# Reading a nanobody interface with a WbqC family protein

The target is a bacterial WbqC family protein: MKVAIMQPYFFPYIGYFQLLNEVDTFVIYDDIEYTKKGWINRNRLQLNGKEFMFTLPLKKASDYLPVNQRELANSWVKDKNKLLNKISSTYQNAPYFETVWPLVVNIFNCTHINLFDFIFNSITELTKWFNIQTNLVVSSSLKYNSELKAHDKVINLCQALNTIEYINPIGGLELYNKQDFINNDLKLTFINPILKSYSQSATPFLSHLSILDVIMYNSHEEVKRIINEDFELL

The starting binder is a nanobody (VHH): QVQLQESGGGLVQAGGSLRLSCTTSGFTFSGYAGSWFRQAPGEEREFVGRIGLYSGDTRYADSVKGRFTISRDNAKNTFYLQMNSLKTEDTAVYYCAAINEAIFSIYWGQGTQVTVSS

Backbone model:
């Protein structure tokens, strides 16, 4: 039984799906604090060959509220239409635009106003689109100590799931101690994407964009291959 | 081109202070956490401290709590390690790193020597 635990990200970087596909159970935090200026509700695309950031606008609220208590702004319906227009004008000539566009529209037209529910729907739709069989679990549905921090929270969640292996993004390599995991009967593994550039309208190539850029410029079968193969485990 | 450059290392007497800087270029630092690590000769690299995306989000190794402070200046694409009450066991090469977990990214600096004499 392999587990990963991640924050919710809207149209995340492809590494998110590599990790999601590599585990049996993927836990998504809904009960952690929203990170001001973080990446939960925003991501990067390209416009006219240049990077641009798009943001899900939120109702004003405390920065300390958990993600599952945050809501989309009242302006979202208007902002959504503007963003969809930007996306279509950017990608209308991409090789796979016609195949991908209905998926994008369906995700953006989700009627949830709760931030977590809106993002969770997007992850679910993309997971289905990639035919990934992984079990998605929301952290608040588990009995764990949400007041724990860092690797202690991760270990506690893994124990709640009776898992034997935890896989983390490479960015945590120096933050987590493998011996602490071994002491709790857990194997700690890290995933590191090994990605090639692809034919993209941007010149020079813009890396680390949203999954949206990837699916516009790569066939469905090639994206599934990248998700399944183009990484290393450490 | 992505680059992290440490500066401010050197020789200092025990009980003294030193401030390290990590200047970043070739990427937008404001979306990255800043971390400090150190490695003494013959030892593995160890975590020193981390600052998240905002100023209140700091975490430190037990061996340096109360003595070391991390801060960031996004306008200068720089983050800092203020080291006070230095001990001879703080002698190491200090490395900075920039981490963005949302894109599975970590960038490393080249290291700067800190030597604490008795």
């Amino acid at each position: 039984m392999k587990v990963a635990i991640m924050q919710p990200y809207f149209f995340p970087y492809i590494g998110y799906f590599q990790l999601l596909n590599e585990v049996d159970t993927f836990v998504i935090y809904d009960d952690i604090e929203y990170t001001k200026k973080g990446w939960i509700n925003r991501n990067r695309l390209q416009l006219n060959g240049k990077e641009f950031m798009f943001t899900l606008p939120l109702k004003k609220a405390s920065d300390y509220l958990p993600v599952n208590q945050r809501e989309l702004a009242n302006s979202w319906v208007k902002d959504k239409n503007k963003l969809l227009n930007k996306i279509s004008s950017t990608y209308q000539n991409a090789p796979y635009f016609e195949t991908v566009w209905p998926l994008v529209v369906n995700i953006f037209n989700c009627t949830h106003i709760n931030l977590f529910d809106f993002i969770f729907n997007s992850i679910t739709e993309l997971t289905k689109w990639f035919n990934i069989q992984t079990n998605l679990v929301v952290s608040s549905s588990l009995k764990y100590n949400s007041e724990l921090k860092a690797h202690d929270k991760v270990i506690n969640l893994c124990q709640a799931l009776n898992t034997i292996e935890y896989i983390n993004p490479i960015g945590g390599l120096e933050l987590y101690n493998k011996q602490d995991f071994i002491n709790n009967d857990l194997k700690l593994t890290f995933i590191n994407p090994i990605l090639k550039s692809y034919s993209q309208s941007a010149t020079p190539f813009l890396s680390h964009l949203s999954i949206l850029d990837v699916i516009m410029y790569n066939s469905h079968e090639e994206v599934k291959r990248i998700i399944n193969e183009d990484f290393e485990l450490l | 081109q992505v680059q992290l450059q440490e500066s401010g290392g050197g020789l200092v007497q025990a009980g003294g202070s030193l401030r390290l800087s990590c200047t970043t270029s070739g990427f937008t630092f404001s979306g990255y956490a800043g971390s400090w690590f150190r490695q003494a000769p013959g030892e593995e690299r160890e975590f020193v401290g981390r600052i998240g995306l905002y100023s209140g989000d700091t975490r430190y190794a037990d061996s340096v709590k109360g003595r070391f402070t991390i801060s960031r200046d996004n306008a200068k694409n720089t983050f800092y390690l203020q080291m006070n009450s230095l001990k001879t066991e703080d002698t190491a090469v200090y490395y900075c790193a920039a981490i963005n977990e949302a894109i599975f990214s970590i960038y490393w600096g080249q290291g700067t020597q800190v030597t604490v004499s008795s």

Residues are numbered sequentially along each chain, not by an antibody scheme. The site includes a largely hydrophobic patch formed by target Met6, Tyr13, Gly15, Tyr16, Leu19, Pro169, Ile191 and Pro193, all contacted by Phe104 in the binder's CDR3 loop. Beside it, binder Ile103 meets target Tyr13 and His208, while binder Ala102 rests against target Tyr9 and Trp39.

That tryptophan also touches binder Asn100 and makes a backbone hydrogen bond with binder Gly31. Elsewhere, binder Ile99 lies against target Gly171, and the nanobody's framework residues Phe37 and Trp108 contact Glu174 in a target helix.

All structures and binding outcomes here are computed predictions, and none comes from an experiment. Each mutant is made from, and compared with, the best design so far, called the parent.

## 1. E101T and F104I

The CDR3 replacements E101T and F104I together score far below the parent. Binder Glu101 only grazes target Met6, Gly171 and Gly172, whereas Phe104 engages the hydrophobic patch. The mutant cannot be placed reliably, so its contacts are unknown. Branched isoleucine may fill the space of a flat ring poorly, but either replacement could be responsible.

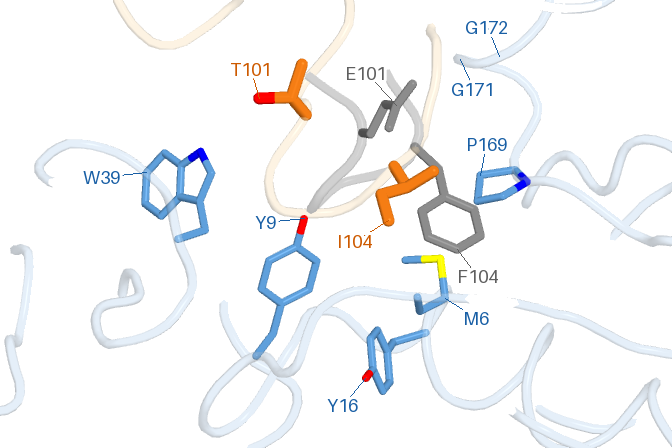
Binder F104I and E101T are shown near target Met6, Tyr16 and Gly171, with old side chains gray, new ones orange and target residues blue. In every panel, a dashed line is a polar contact in that particular model; the text goes by what most predictions agree on, which may be fewer bonds.

## 2. I99T

With I99T, predicted binding is essentially unchanged. Binder Ile99 rests on target Gly171, while the threonine instead touches target Glu174 and hydrogen bonds to it. Binder Ile106 also gains contact with target Ile170. The new interactions may roughly repay the lost packing, and the parent is kept.

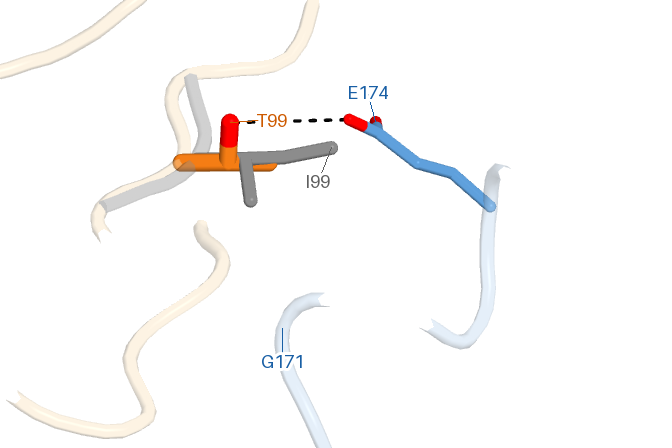
Binder I99T is shown with target Gly171 and Glu174.

## 3. F104N

On its own, F104N is predicted to destabilize the complex severely. The parent's ring contacts target residues such as Tyr16, Leu19 and Pro169, whereas the mutant has no dependable binding geometry. This single replacement shows that binder position 104 matters. A small polar amide probably covers the patch poorly and is costly to remove from water.

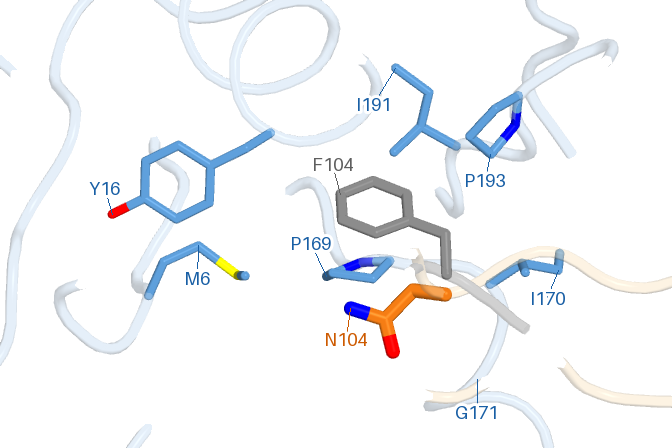
Binder F104N appears among target Met6, Tyr16, Pro169 and Pro193.

## 4. R50F, A102L and I103A

The mutant carrying R50F, A102L and I103A is predicted to bind much more weakly. In the parent, Arg50 of CDR2 skims target Leu175, while binder Ala102 and Ile103 sit against aromatic residues in the target's loops. No trustworthy pose emerges afterward. Leucine might crowd target Tyr9 and Trp39, and alanine might leave a gap by Tyr13 and His208, but the effects cannot be separated.

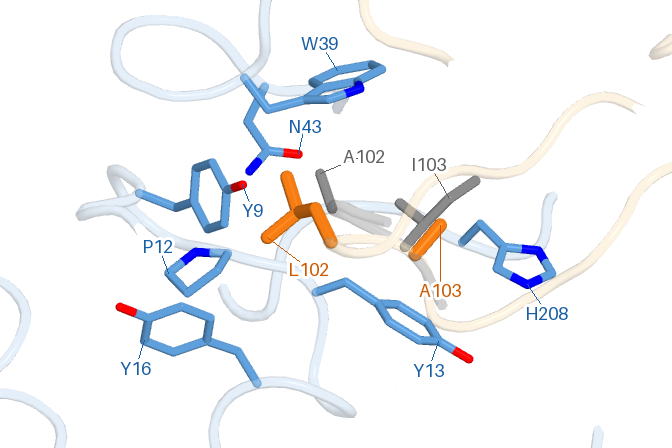
Binder A102L and I103A are drawn with target Tyr9, Tyr13, Trp39 and His208.

## 5. E101S and Y107F

Pairing E101S with Y107F is computed to be highly unfavorable. Both original residues make only glancing contact, binder Glu101 around target Gly171 and binder Tyr107 with target His208, yet the mutant's placement becomes uncertain. The contacts do not explain so large a loss. These residues may help shape CDR3.

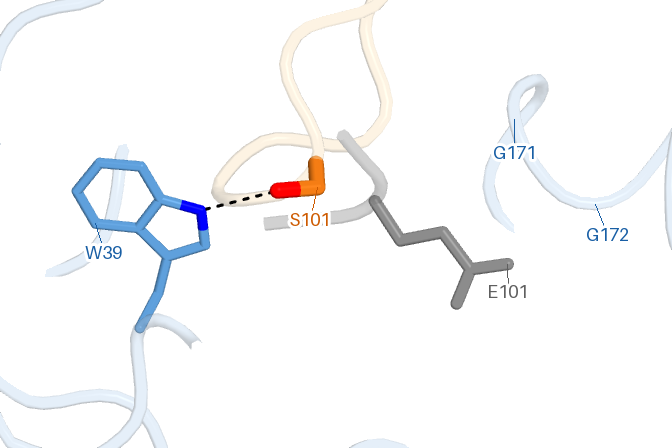
Binder E101S is shown beside target Trp39, Gly171 and Gly172.

## 6. R50K, R59G and F104Y

Together, R50K, R59G and F104Y score far below the parent. Both binder arginines brush target Leu175, and Arg59 also grazes target Ala150 and His151. The mutant yields no reliable contacts. Tyrosine keeps the ring at 104 but adds a hydroxyl that the hydrophobic patch may not accommodate, although the CDR2 replacements could also contribute.

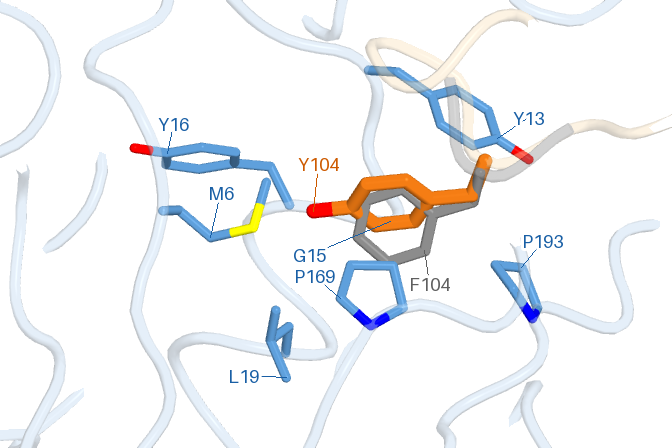
Binder F104Y appears with target Tyr13, Tyr16, Leu19 and Pro193.

## 7. E101V, A102Y and I103N

Combining E101V, A102Y and I103N is predicted to destabilize the complex greatly. This removes a charge from CDR3, adds a bulky ring where alanine meets target Tyr9 and Trp39, and makes the partner of target Tyr13 and His208 polar. Crowding and lost hydrophobic packing are both plausible, but there is no convincing pose to check them against.

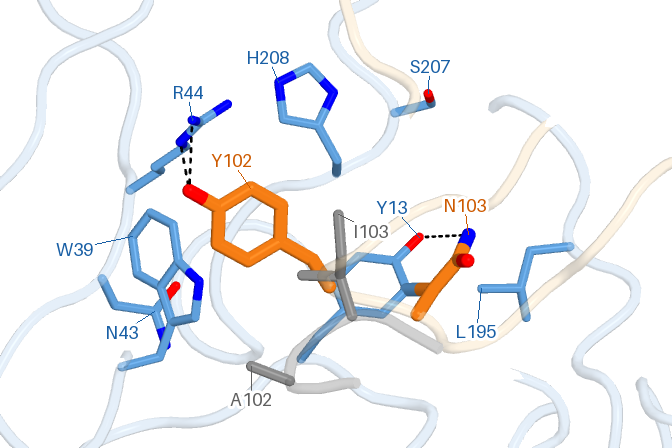
Binder I103N and A102Y are shown near target Tyr13, Trp39 and His208.

## 8. A102Y and F104M

With A102Y and F104M, the nanobody is predicted to bind far more weakly. Its position on the target is left unresolved. Methionine is hydrophobic but flexible, and lacks the broad face that binder Phe104 offers the patch. Tyrosine may again be too large for the space beside target Tyr9 and Trp39.

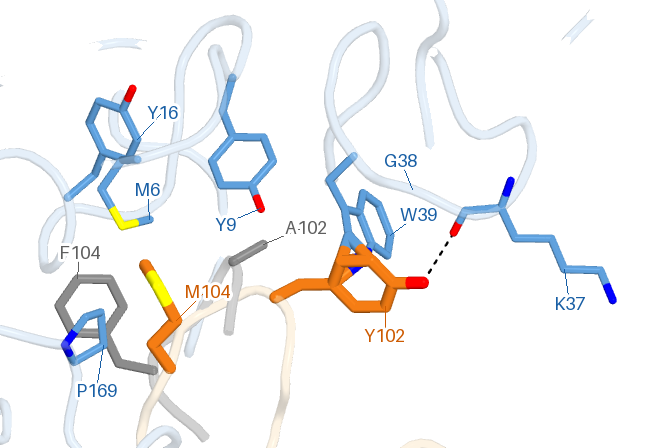
Binder F104M and A102Y are drawn with target Met6, Tyr9, Tyr16 and Trp39.

## 9. I99S, I103F and F104K

The mutant with I99S, I103F and F104K scores below the parent, though by less than the earlier losses. The replacements alter the partners of target Gly171, His208 and the hydrophobic patch, where burying a charged lysine is probably costly. With no secure pose, the milder decline goes unexplained. The starting design remains the parent.

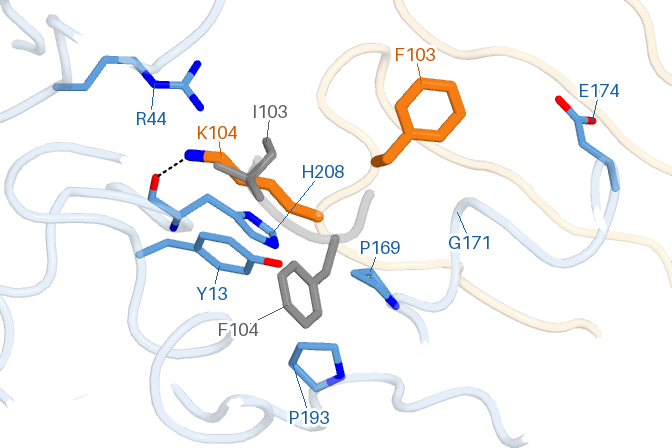
Binder F104K and I103F appear near target Tyr13, Pro169, Pro193 and His208.

## 10. R59I, A102V and F104E

R59I, A102V and F104E are jointly computed to be very unfavorable. Binder Arg59 is peripheral in the parent, whereas Ala102 and Phe104 both make steady contacts. The mutant cannot be positioned with confidence. A carboxylate seems poorly suited to target Met6, Leu19 and Pro169, though valine's extra bulk or the missing arginine may also matter.

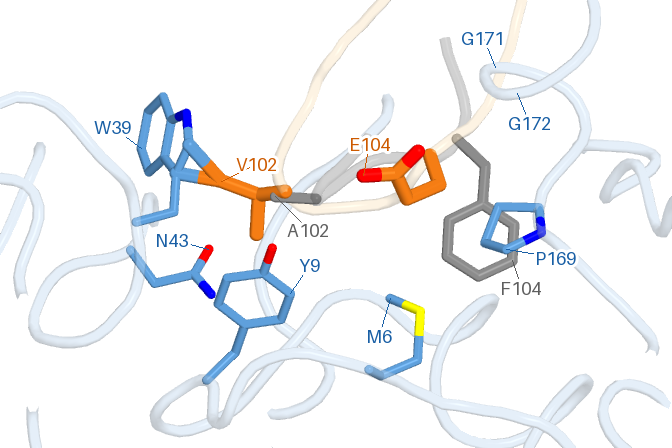
Binder F104E and A102V are shown with target Met6, Tyr9, Trp39 and Pro169.

## 11. G31D and Y54D

G31D and Y54D are predicted to stabilize the complex, and this mutant becomes the parent. In CDR1, Asp31 keeps glycine's backbone hydrogen bond with target Trp39, now packs against that residue, and forms a salt bridge with target Arg44. Binder Tyr54 has no lasting contact, and its replacement only grazes target Lys36. Binder Leu53 gains contact with target Trp39, while binder Phe104 loses target Ile191.

Pairing an acid with the target's positively charged arginine is the likeliest source of the gain, but neither replacement is tested alone.

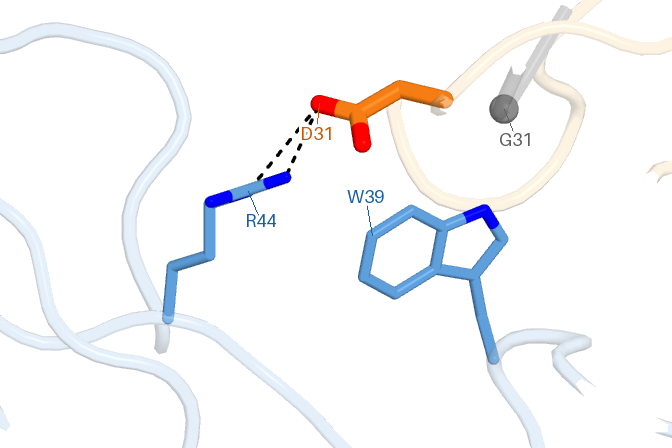
Binder G31D is drawn with target Trp39 and Arg44.

## 12. L53E, G56D and I103L

Adding L53E, G56D and I103L gives a mutant predicted to bind more tightly, so all three are carried forward. Binder Leu103 keeps isoleucine's contact with target His208 but trades target Tyr13 for Trp39. Binder Glu53 gives up leucine's packing against target Lys37 and Trp39, and binder position 56 has no persistent contact before or after.

The pose also shifts. Binder Ile99 and Glu101 gain contact with target Gly171, and binder Phe104 regains target Ile191. Binder Phe37, Asn100 and Ile106 lose target Leu175, Trp39 and Gly171, respectively. Leucine's different branching may seat CDR3 better, but the credit belongs to the combination.

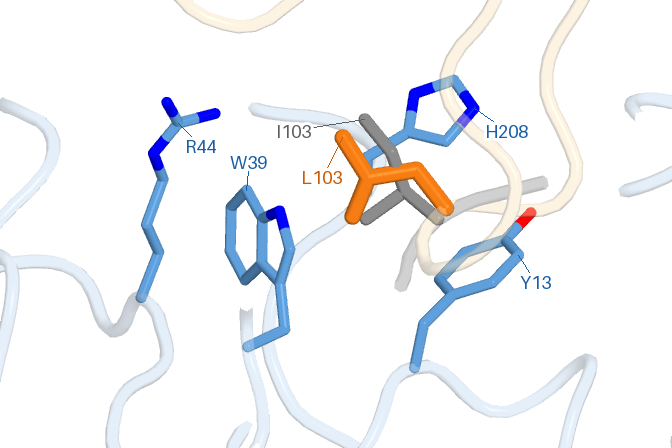
Binder I103L appears with target Tyr13, Trp39, Arg44 and His208.

## 13. I99S

I99S alone scores above the parent and is kept. Like isoleucine, binder Ser99 touches target Gly171, but it also hydrogen bonds to that residue's backbone and to target Glu174. Binder Arg50 and Glu101 gain contact with target Leu175, and Glu101 with target Gly172, while binder Ile106 loses target Ile170.

A small hydroxyl side chain seems to suit this polar spot. Threonine in mutant 2 makes no difference and lacks the backbone bond, perhaps because of its extra methyl group, although its parent also differs. In mutant 9, the accompanying replacements may mask any benefit from serine.

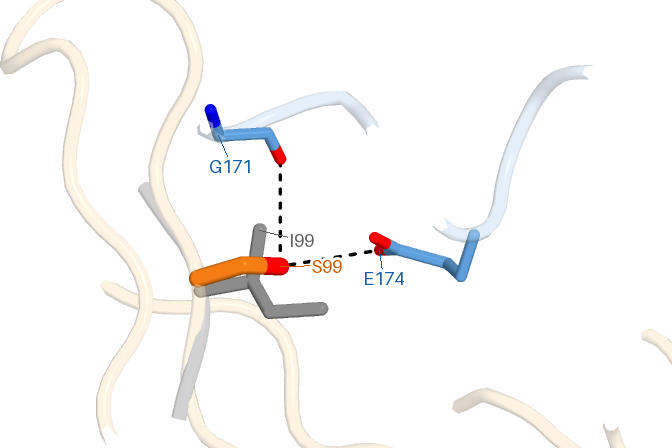
Binder I99S is shown beside target Gly171 and Glu174.

## 14. T28E, A102V and F104I

The set T28E, A102V and F104I is predicted to destabilize the complex strongly. Binder Thr28 lightly touches target Arg44 and Glu51, so a glutamate there could meet attraction or repulsion. No reliable pose shows which. Both CDR3 replacements also occur in earlier losing mutants, making disturbed packing at target Trp39 and the hydrophobic patch a reasonable suspicion.

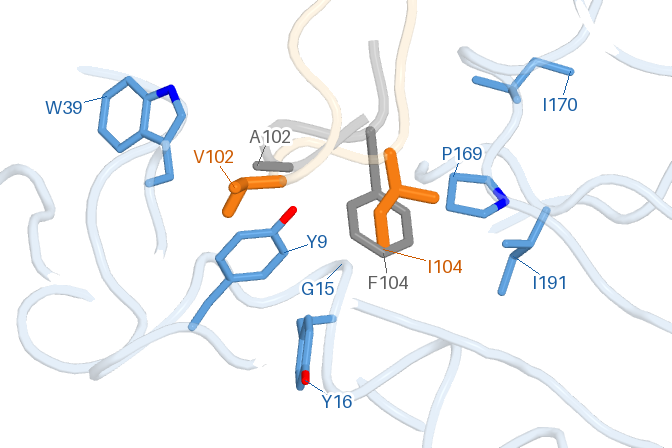
Binder F104I and A102V are drawn near target Tyr9, Tyr16, Trp39 and Pro169.

## 15. S55D

S55D scores about level with the parent and is not retained. Neither serine nor aspartate at this CDR2 position holds a contact with the target, although binder Ile106 regains target Ile170. With no partner nearby, the added charge probably has little to contribute.

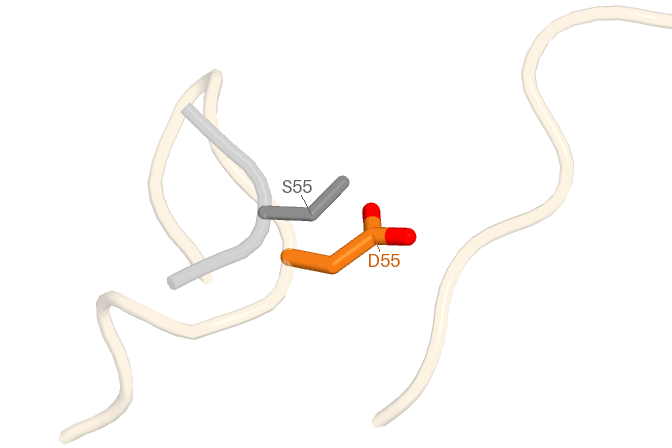
Binder S55D is shown with no target residue close enough to draw.

## 16. F104P and S105R

The mutant with F104P and S105R is predicted to bind much more weakly, and the parent stands. Proline removes the aromatic ring from the hydrophobic patch and constrains the backbone. Arginine adds bulk and charge where binder Ser105 just reaches target Ile170, Gly171 and His208. Either could disrupt CDR3, and the mutant's binding geometry is too uncertain to interpret.

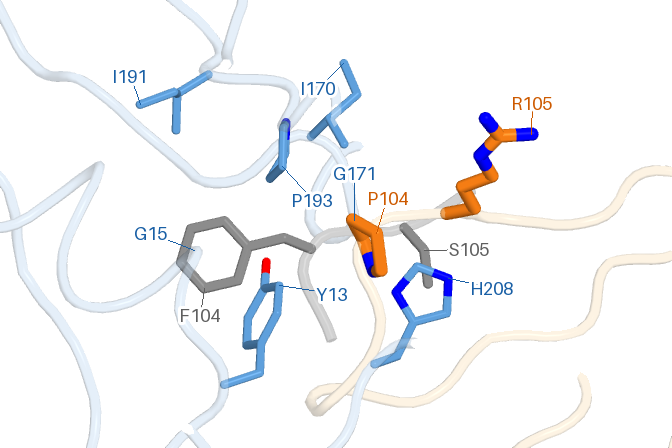
Binder F104P and S105R appear with target Tyr13, Ile170, Gly171 and His208.

## The final design

Mutant 13 ranks highest in the series, scoring far above the start with a confidently predicted interface. It carries G31D, L53E, Y54D, G56D, I99S and I103L.

Its sequence is: QVQLQESGGGLVQAGGSLRLSCTTSGFTFSDYAGSWFRQAPGEEREFVGRIGEDSDDTRYADSVKGRFTISRDNAKNTFYLQMNSLKTEDTAVYYCAASNEALFSIYWGQGTQVTVSS

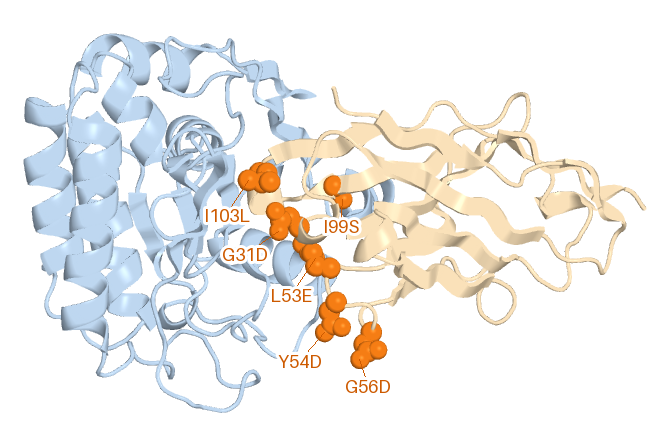
The whole final complex shows the target in pale blue and the binder in pale orange, with side chains that differ from the start as orange spheres.

## What this target wants from a binder

The predictions favor phenylalanine at binder position 104, against the hydrophobic patch around target Tyr16, Leu19 and Pro169. Every mutant replacing it scores lower, although only asparagine is tested alone. Beside it, they favor a small alanine at 102, against target Tyr9 and Trp39, and an aliphatic leucine or isoleucine at 103, against target His208.

Around this core, the predictions favor polar groups with specific partners. Serine at binder position 99 hydrogen bonds to target Gly171 and Glu174, and aspartate at 31, tested only alongside Y54D, pairs with target Arg44. In the final model, target Glu174 also forms a salt bridge with binder Arg50, accepts a hydrogen bond at its backbone from binder Arg59, and contacts framework Phe37 and Phe47. Binder Glu101 hydrogen bonds to target Asn168. Mutants replacing binder Arg50, Arg59 or Glu101 all score far lower, always with other replacements present.

The predictions argue against giving up Phe104, enlarging Ala102, or assuming that a residue with faint contacts is free to change. Extra negative charge without a partner, as at binder position 55, need not bring any computed benefit.